# Reshaping a nanobody against RNA polymerase sigma-70

The surface this nanobody covers is built mostly from helices and mixes greasy side chains with charged ones. It belongs to RNA polymerase subunit sigma-70 from Bacteroidota, and the sequence may represent just one domain.

Target sequence: MQQLQAAFTDMIQQHEKLVYKVCHLYAADAEDARDLFQEIVLQAWSGYARYRGDAAISTWLYRVALNTAITHKRKKGKHNALPLPDIGLLQMADEPNHADVEAYKLMHQMIAALPPLDKALVLLYLEERPHTEIGDILGISTSNVGTKLNRIKDRMRKQAQPFAQQ

Starting nanobody: EVQLQASGGGFVQPGGSLRLSCAASGSTLSSNAMGWFRQAPGKEREFVSAIIDFEGDISYYADSVKGRFTISRDNSKNTVYLQMNSLRAEDTATYYCAPLLAGLSPGGYDYWGQGTQVTVSS

Predicted starting complex, target first:
């Protein structure tokens, strides 16, 4: 148990950027992103003992993170602290500055209107994941991935002219 | 470790041209969505151009550079280019390239590197 917790903590720390990308893409604000991060860590821990290496760890973690994020509901009002193992001390680091805000604004403007599943498709495609892996992560067929990406691509092409910085 | 190397800057007269290059070393960082940004001394970093590969390139430009700058990529070299034509004094800045998804991660600006200086003066 304690060795499993340490391995899990190391794994989350090694893939922290993956989890942050999902949180920042799906959350409404910084508070929501911190809540989503904790929810993802909890879901990943609950499944970690059953992870058998059938897929690369990053593929498995994307599956956990995106499926959690797609169904995530923003909590309004007080949020009860969940009793987490020691691994639950993992938290989002504070973001350093505004340079990242410009890149973030562009990504939001390009994908802000997309449904949650389509956001995941775009993220995974831009991460250069093959369509078969995207389908495995999202629970849809490889051909369905291609069809959905083509529709999203056509939409984004129509929106590209002119794409002004906000 | 992934590193981005922006290059091709220099001194040029108004109306001149330069071509900037951005190469990524390492395959773990997505190059399907790349952006060019610039920062003049005393000003905030601003967006210049972006390119997204959706089985064919989709390009975006800030209004200040539209019609003068062209972004492109070469998949075989994992390199993104910015062709800058009709350069003006206000284009003087340090130019940076970065993956667009880097802004979603802590320390995302670590991918910016040192940039390449473009100076437009008579």

Numbering runs sequentially along each chain rather than following an antibody scheme, and CDR1, CDR2 and CDR3 are the binder's variable loops. Every structure and binding effect here comes from computation, not experiment. Each mutant is compared with the parent, meaning the best design so far.

## L104Y

Binder L104 lies in CDR3. The starting design has no reliable placement on the target, so its contacts are unknown. Under L104Y, interaction with the target is predicted to be disfavored. The larger, more polar tyrosine leaves the placement unresolved, so no contact explains the decline.

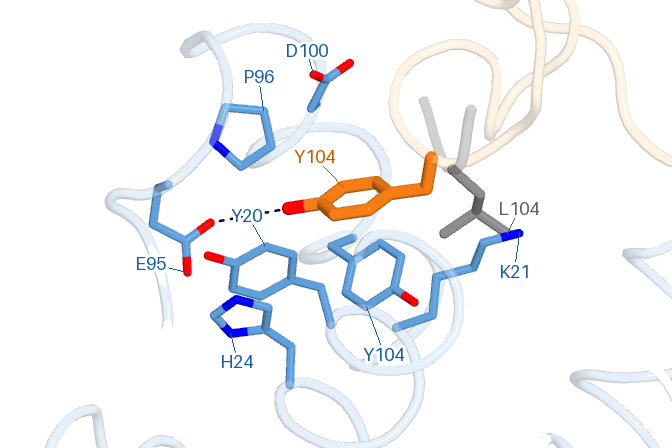
L104Y near target K21, H24 and Y104, with the old binder laid onto the new pose; in close-ups the old side chain is gray, the new one orange and target residues blue. Only one of the repeated predictions is pictured each time, with dashes for its possible hydrogen bonds; a bond that most other predictions lack is treated as absent in the text.

## S31T+N32H

These replacements add a methyl group and an imidazole ring at neighboring CDR1 positions, neither with known partners. The pair is predicted to reduce affinity. The pose remains uncertain, and the two effects cannot be separated.

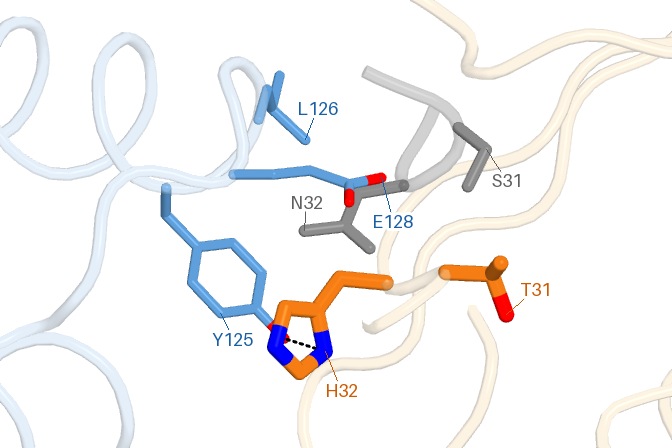
S31T+N32H near target Y125, L126 and E128.

## D53M+I58F

In CDR2, an acid becomes methionine and a branched side chain becomes aromatic, again with no known contacts to lose. Looking at D53M+I58F, the computed binding verdict is unfavorable. The added hydrophobic surface yields no dependable pose, and the starting design remains the parent.

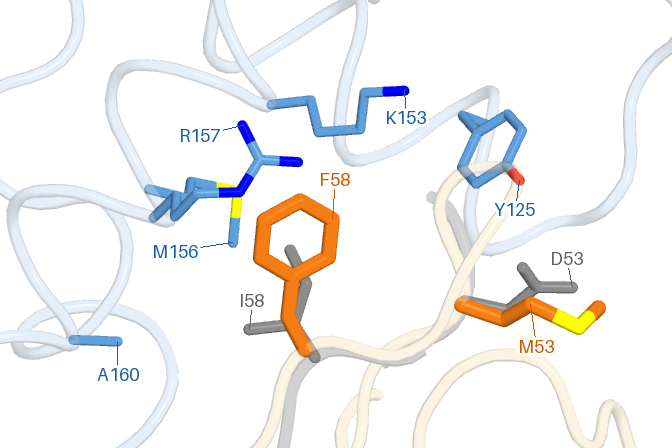
D53M+I58F near target Y125, K153, M156 and R157.

## G56R+L101P

Binder G56 in CDR2 and L101 in CDR3 also lack assignable partners. If both are replaced, predicted binding is poorer. Losing glycine's freedom and adding proline's ring could each restrict a loop, but without a settled pose this is conjecture.

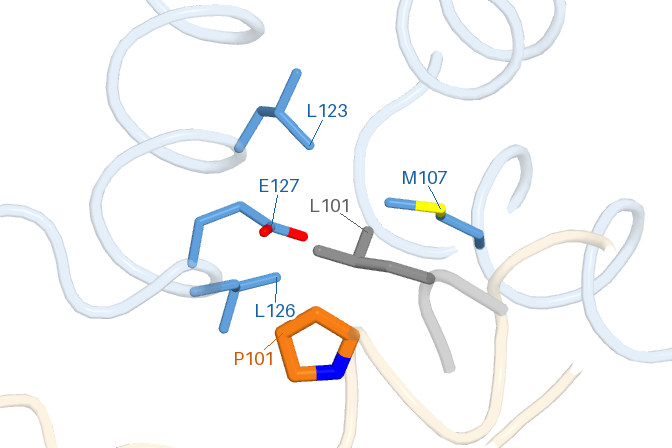
L101P near target M107, L123, L126 and E127.

## F54L+P106G

This mutant trims F54 in CDR2 and removes the rigid P106 from CDR3; the contacts of both are unknown. Under F54L+P106G, the modelled interaction is favored, and the mutant becomes the parent.

A credible pose emerges, although L54 has no consistent partner and G106 only grazes target D100. The smaller side chain or the freer loop may help the binder settle, but this mutant cannot show which.

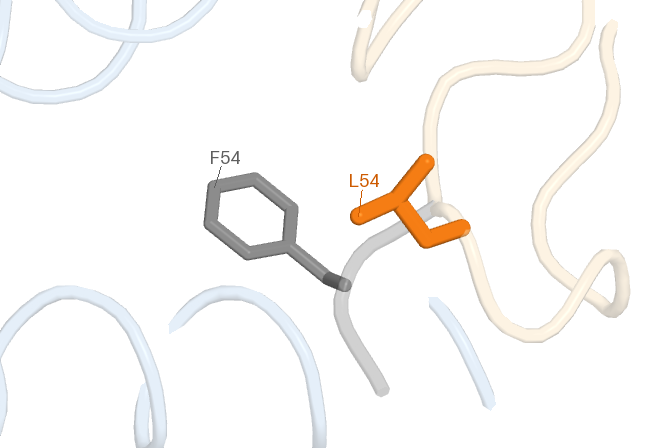
F54L, with the old binder laid onto the new pose and no target residue close enough to draw.

## E55L

Binder E55 in CDR2 makes only glancing contact with target R157. The prediction marks E55L as strongly affinity-reducing. The pose becomes unreliable again. Leucine has neither glutamate's charge nor its side-chain hydrogen bonding, either of which may matter beside a basic part of the target.

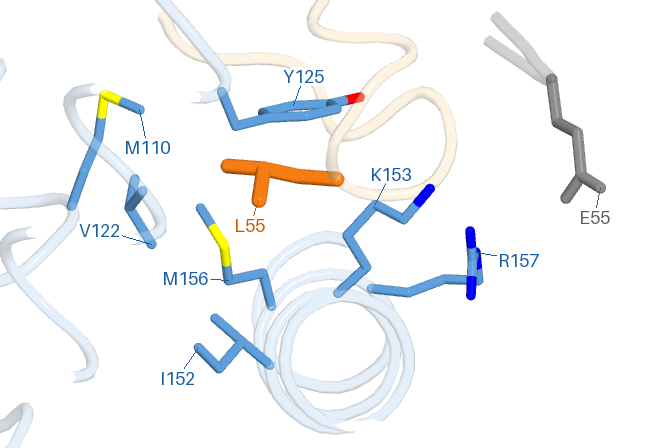
E55L laid onto the earlier design's pose, near target Y125, K153 and R157.

## G107D

Binder G107 in CDR3 has no persistent contact with the target. For G107D, the computed verdict is strongly unfavorable. This mutant also loses its defined placement. The new charge or the loss of flexibility could be responsible, though the contacts do not say.

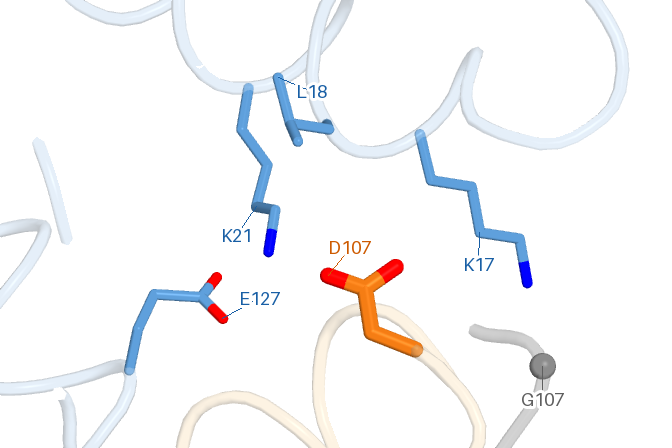
G107D laid onto the earlier design's pose, near target K17, L18, K21 and E127.

## S31I

Binder S31 in CDR1 just brushes target E128. If it becomes isoleucine, binding is expected to be far better, and S31I is carried forward.

I31 has no steady partner itself, but the pose shifts. Binder S30 gains a hydrogen bond to target E128, N32 gains one to the backbone of target L126, and A33 packs against that leucine. In exchange, binder N32 gives up packing on target Y125 and a backbone hydrogen bond to E128, while binder I52 loses its backbone bond to Y125. The benefit seems indirect, perhaps arising from how isoleucine shapes CDR1.

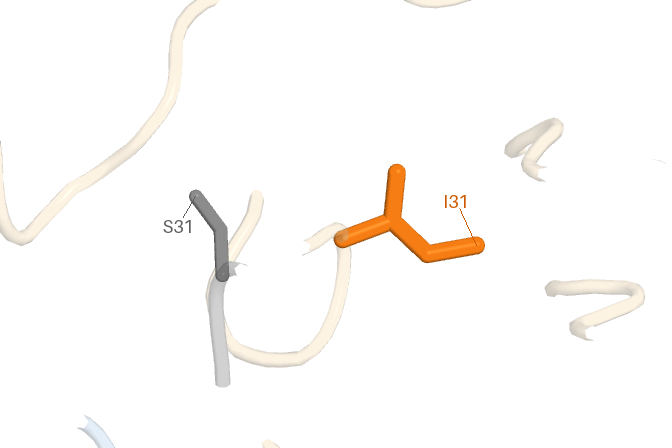
S31I, with the old binder laid onto the new pose and no target residue close enough to draw.

## L100M

Binder L100 in CDR3 rests against target L106. Under L100M, the predicted interaction is essentially unaffected. Methionine reaches target A103 and M107 as well as L106, so this hydrophobic patch appears to accept either side chain without rewarding the extra reach. The parent keeps leucine.

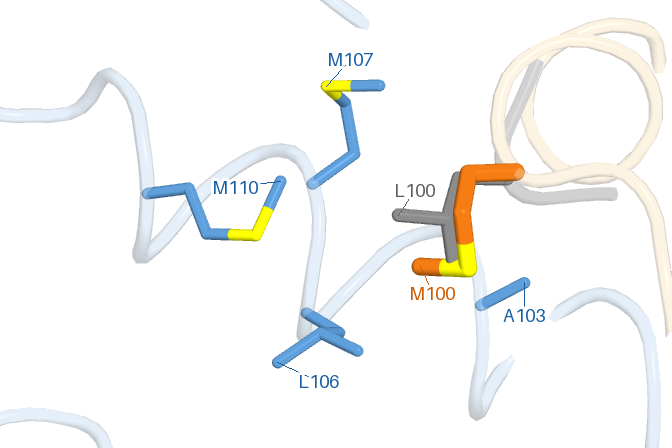
L100M near target A103, L106, M107 and M110.

## I52W+S105A

Binder I52 in CDR2 packs against target M110 and L126, while S105 in CDR3 lies against target K17 and K21. The pair is computed to be strongly affinity-reducing. No trustworthy pose remains. Tryptophan may overfill the space that isoleucine occupies, or the serine hydroxyl may be missed beside the lysines.

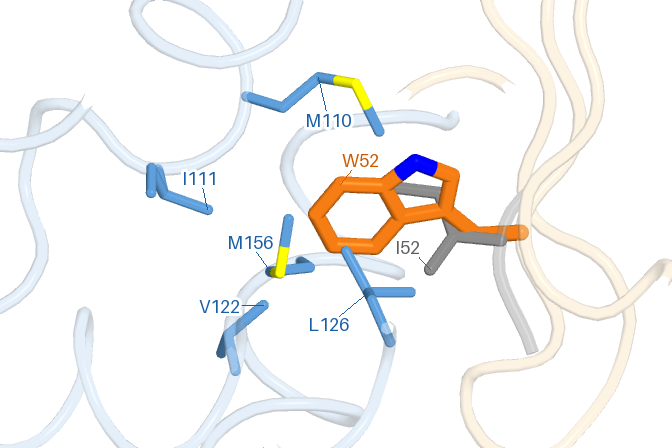
I52W near target M110, V122, L126 and M156.

## L54W+Y109N

In the current pose, binder L54 nestles among target V122, Y125, L126, K153 and M156. Binder Y109 in CDR3 only skims target N97 and D100. Looking at L54W+Y109N, the predicted verdict is strongly unfavorable.

W54 keeps most of leucine's partners and adds a backbone hydrogen bond to target R157, but loses L126. N109 has no stable contact. Binder N32 and R45 gain packing on target E128 and A99 respectively, while binder A33 leaves L126 and E55 loses its packing and backbone bond with Y125. The large ring may pry CDR2 out of position, although Y109N could also contribute.

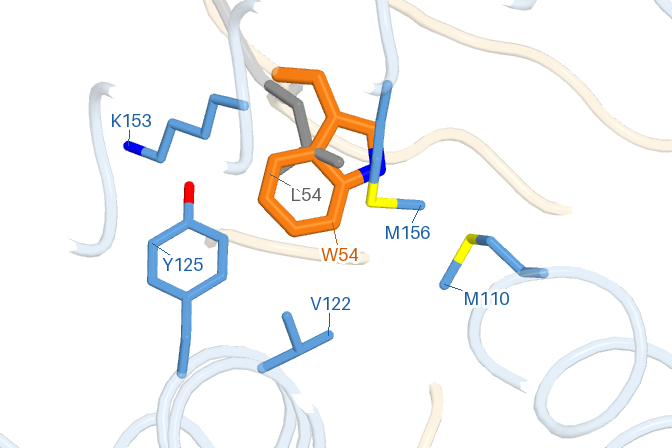
L54W near target V122, Y125, K153 and M156, with the old binder laid onto the new pose.

## G107N

Binder G107 now lightly touches target D100. With G107N, binding is expected to be comparable, so the parent is unchanged. Asparagine makes only faint contact with target K17, N97 and D100. Its tolerance suggests that the trouble with the similarly sized aspartate is charge, though the two mutants have different parents.

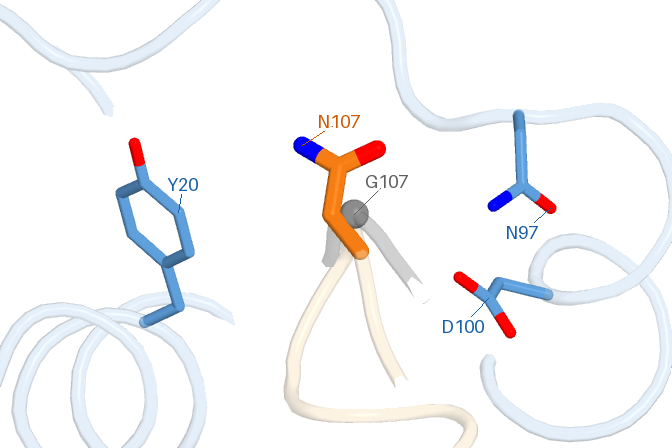
G107N near target Y20, N97 and D100.

## L104D

Binder L104 now packs against target K21, H24, Y104 and M107, and its backbone hydrogen-bonds to H24. Under L104D, the modelled interaction is about the same, and leucine stays.

Aspartate merely grazes target K17 and L18. Binder L100 gains packing on target A103, and binder L101 on L123. Meanwhile binder A33 and I52 lose target L126, and framework F37 loses target E102. These changes may offset one another, but the contacts do not readily explain so little effect.

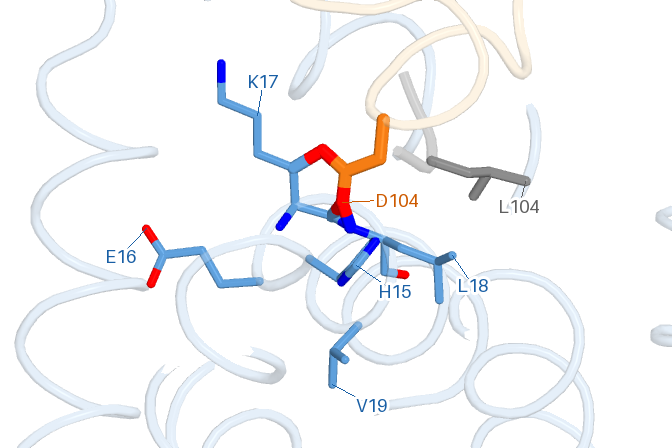
L104D near target K17 and L18, with the old binder laid onto the new pose.

## N32R

Binder N32 in CDR1 packs against target L126 and hydrogen-bonds to its backbone. N32R is predicted to enhance affinity, and this mutant becomes the parent.

Arginine forms a salt bridge with target E128, hydrogen-bonds to the backbone of Y125, and packs along Y125, L126 and E128. Its long stem and positive tip probably suit a site where hydrophobic residues adjoin an acid. The earlier histidine, tried together with S31T, is shorter and usually uncharged.

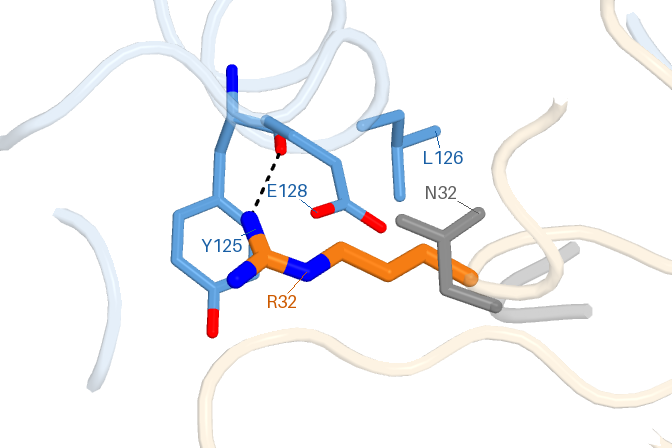
N32R near target Y125, L126 and E128.

## D53Y+S105G

Binder D53 in CDR2 sits at the fringe of target Y125 and L126, and binder S105 still lies against target K17 and K21. For D53Y+S105G, the computed verdict is strongly unfavorable.

The pose moves. Y53 makes a backbone hydrogen bond to target Y125, while G105 leaves the lysines and just reaches D100. Binder R32 gains a bond to the backbone of target R129, and binder L104 packs on A103. However, R32 loses target L126, and binder S30 loses its hydrogen bond and packing with E128. The disturbed CDR1 contacts may explain the decline, but neither replacement can be singled out.

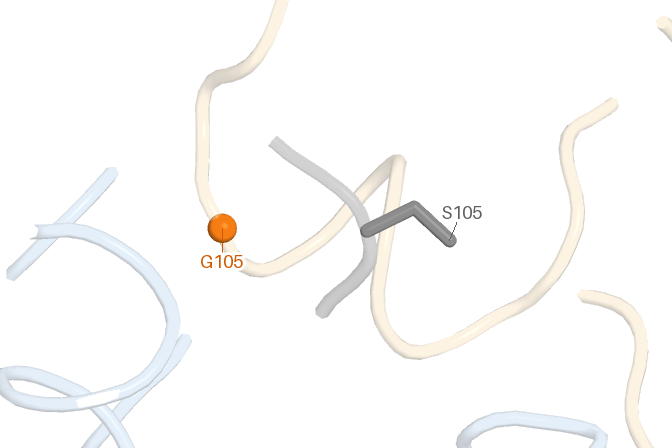
S105G, with the old binder laid onto the new pose and no target residue close enough to draw.

## L54F

This replacement restores the original phenylalanine where binder L54 meets target V122, Y125, L126, K153 and M156. If L54F is made, binding is expected to be poorer.

The ring reaches target L149 and I152 but loses L126. Binder R32 also loses its salt bridge with target E128, and binder I58 its packing on K153. As may be the case with tryptophan, aromatic bulk seems to unsettle neighboring contacts. This single replacement suggests that F54L contributes to the earlier paired gain.

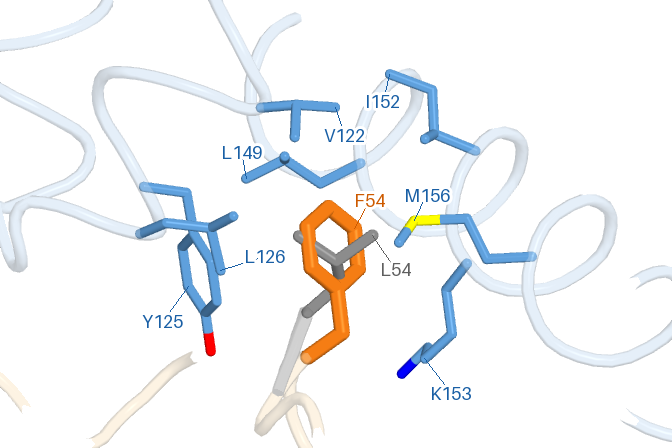
L54F near target V122, Y125, L126, L149, I152 and M156.

## The resulting design

The best design carries S31I+N32R+F54L+P106G. It is predicted to bind far better than the start, with moderate confidence in the modelled interface.

Final nanobody: EVQLQASGGGFVQPGGSLRLSCAASGSTLSIRAMGWFRQAPGKEREFVSAIIDLEGDISYYADSVKGRFTISRDNSKNTVYLQMNSLRAEDTATYYCAPLLAGLSGGGYDYWGQGTQVTVSS

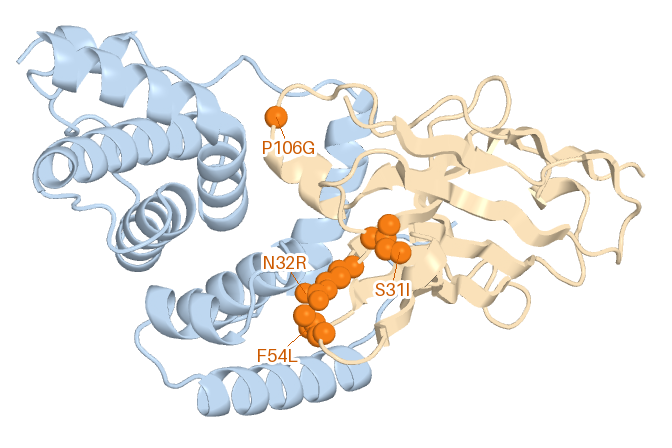
The whole final complex, with the target pale blue, the binder pale orange and side chains that differ from the start as orange spheres.

## What this target wants

The predictions favor a binder that gathers around target Y125, L126 and E128. In CDR1, that means a long, positive side chain at 32, hydrogen bonding from S30, and isoleucine at 31, apparently in an indirect role. In CDR2, they favor leucine at 54 against target V122, L126 and M156, and glutamate at 55, which ends up hydrogen-bonded to target H131.

Binder I52, L100 and L101 cover the hydrophobic stretch formed by target L106, M107, M110 and L126, with methionine also acceptable at 100. Framework F37, F47, Y60 and W112 extend the interface, though none is tested here. Binder L104 and S105 meet target K21, but position 104 tolerates aspartate.

The predictions argue against aromatic rings at binder position 54, leucine at 55 and aspartate at 107. Replacing I52, D53 or S105 also calls for caution, although that evidence comes only from paired replacements. Above all, they favor side chains that preserve their neighbors' contacts over those that simply touch more of the target.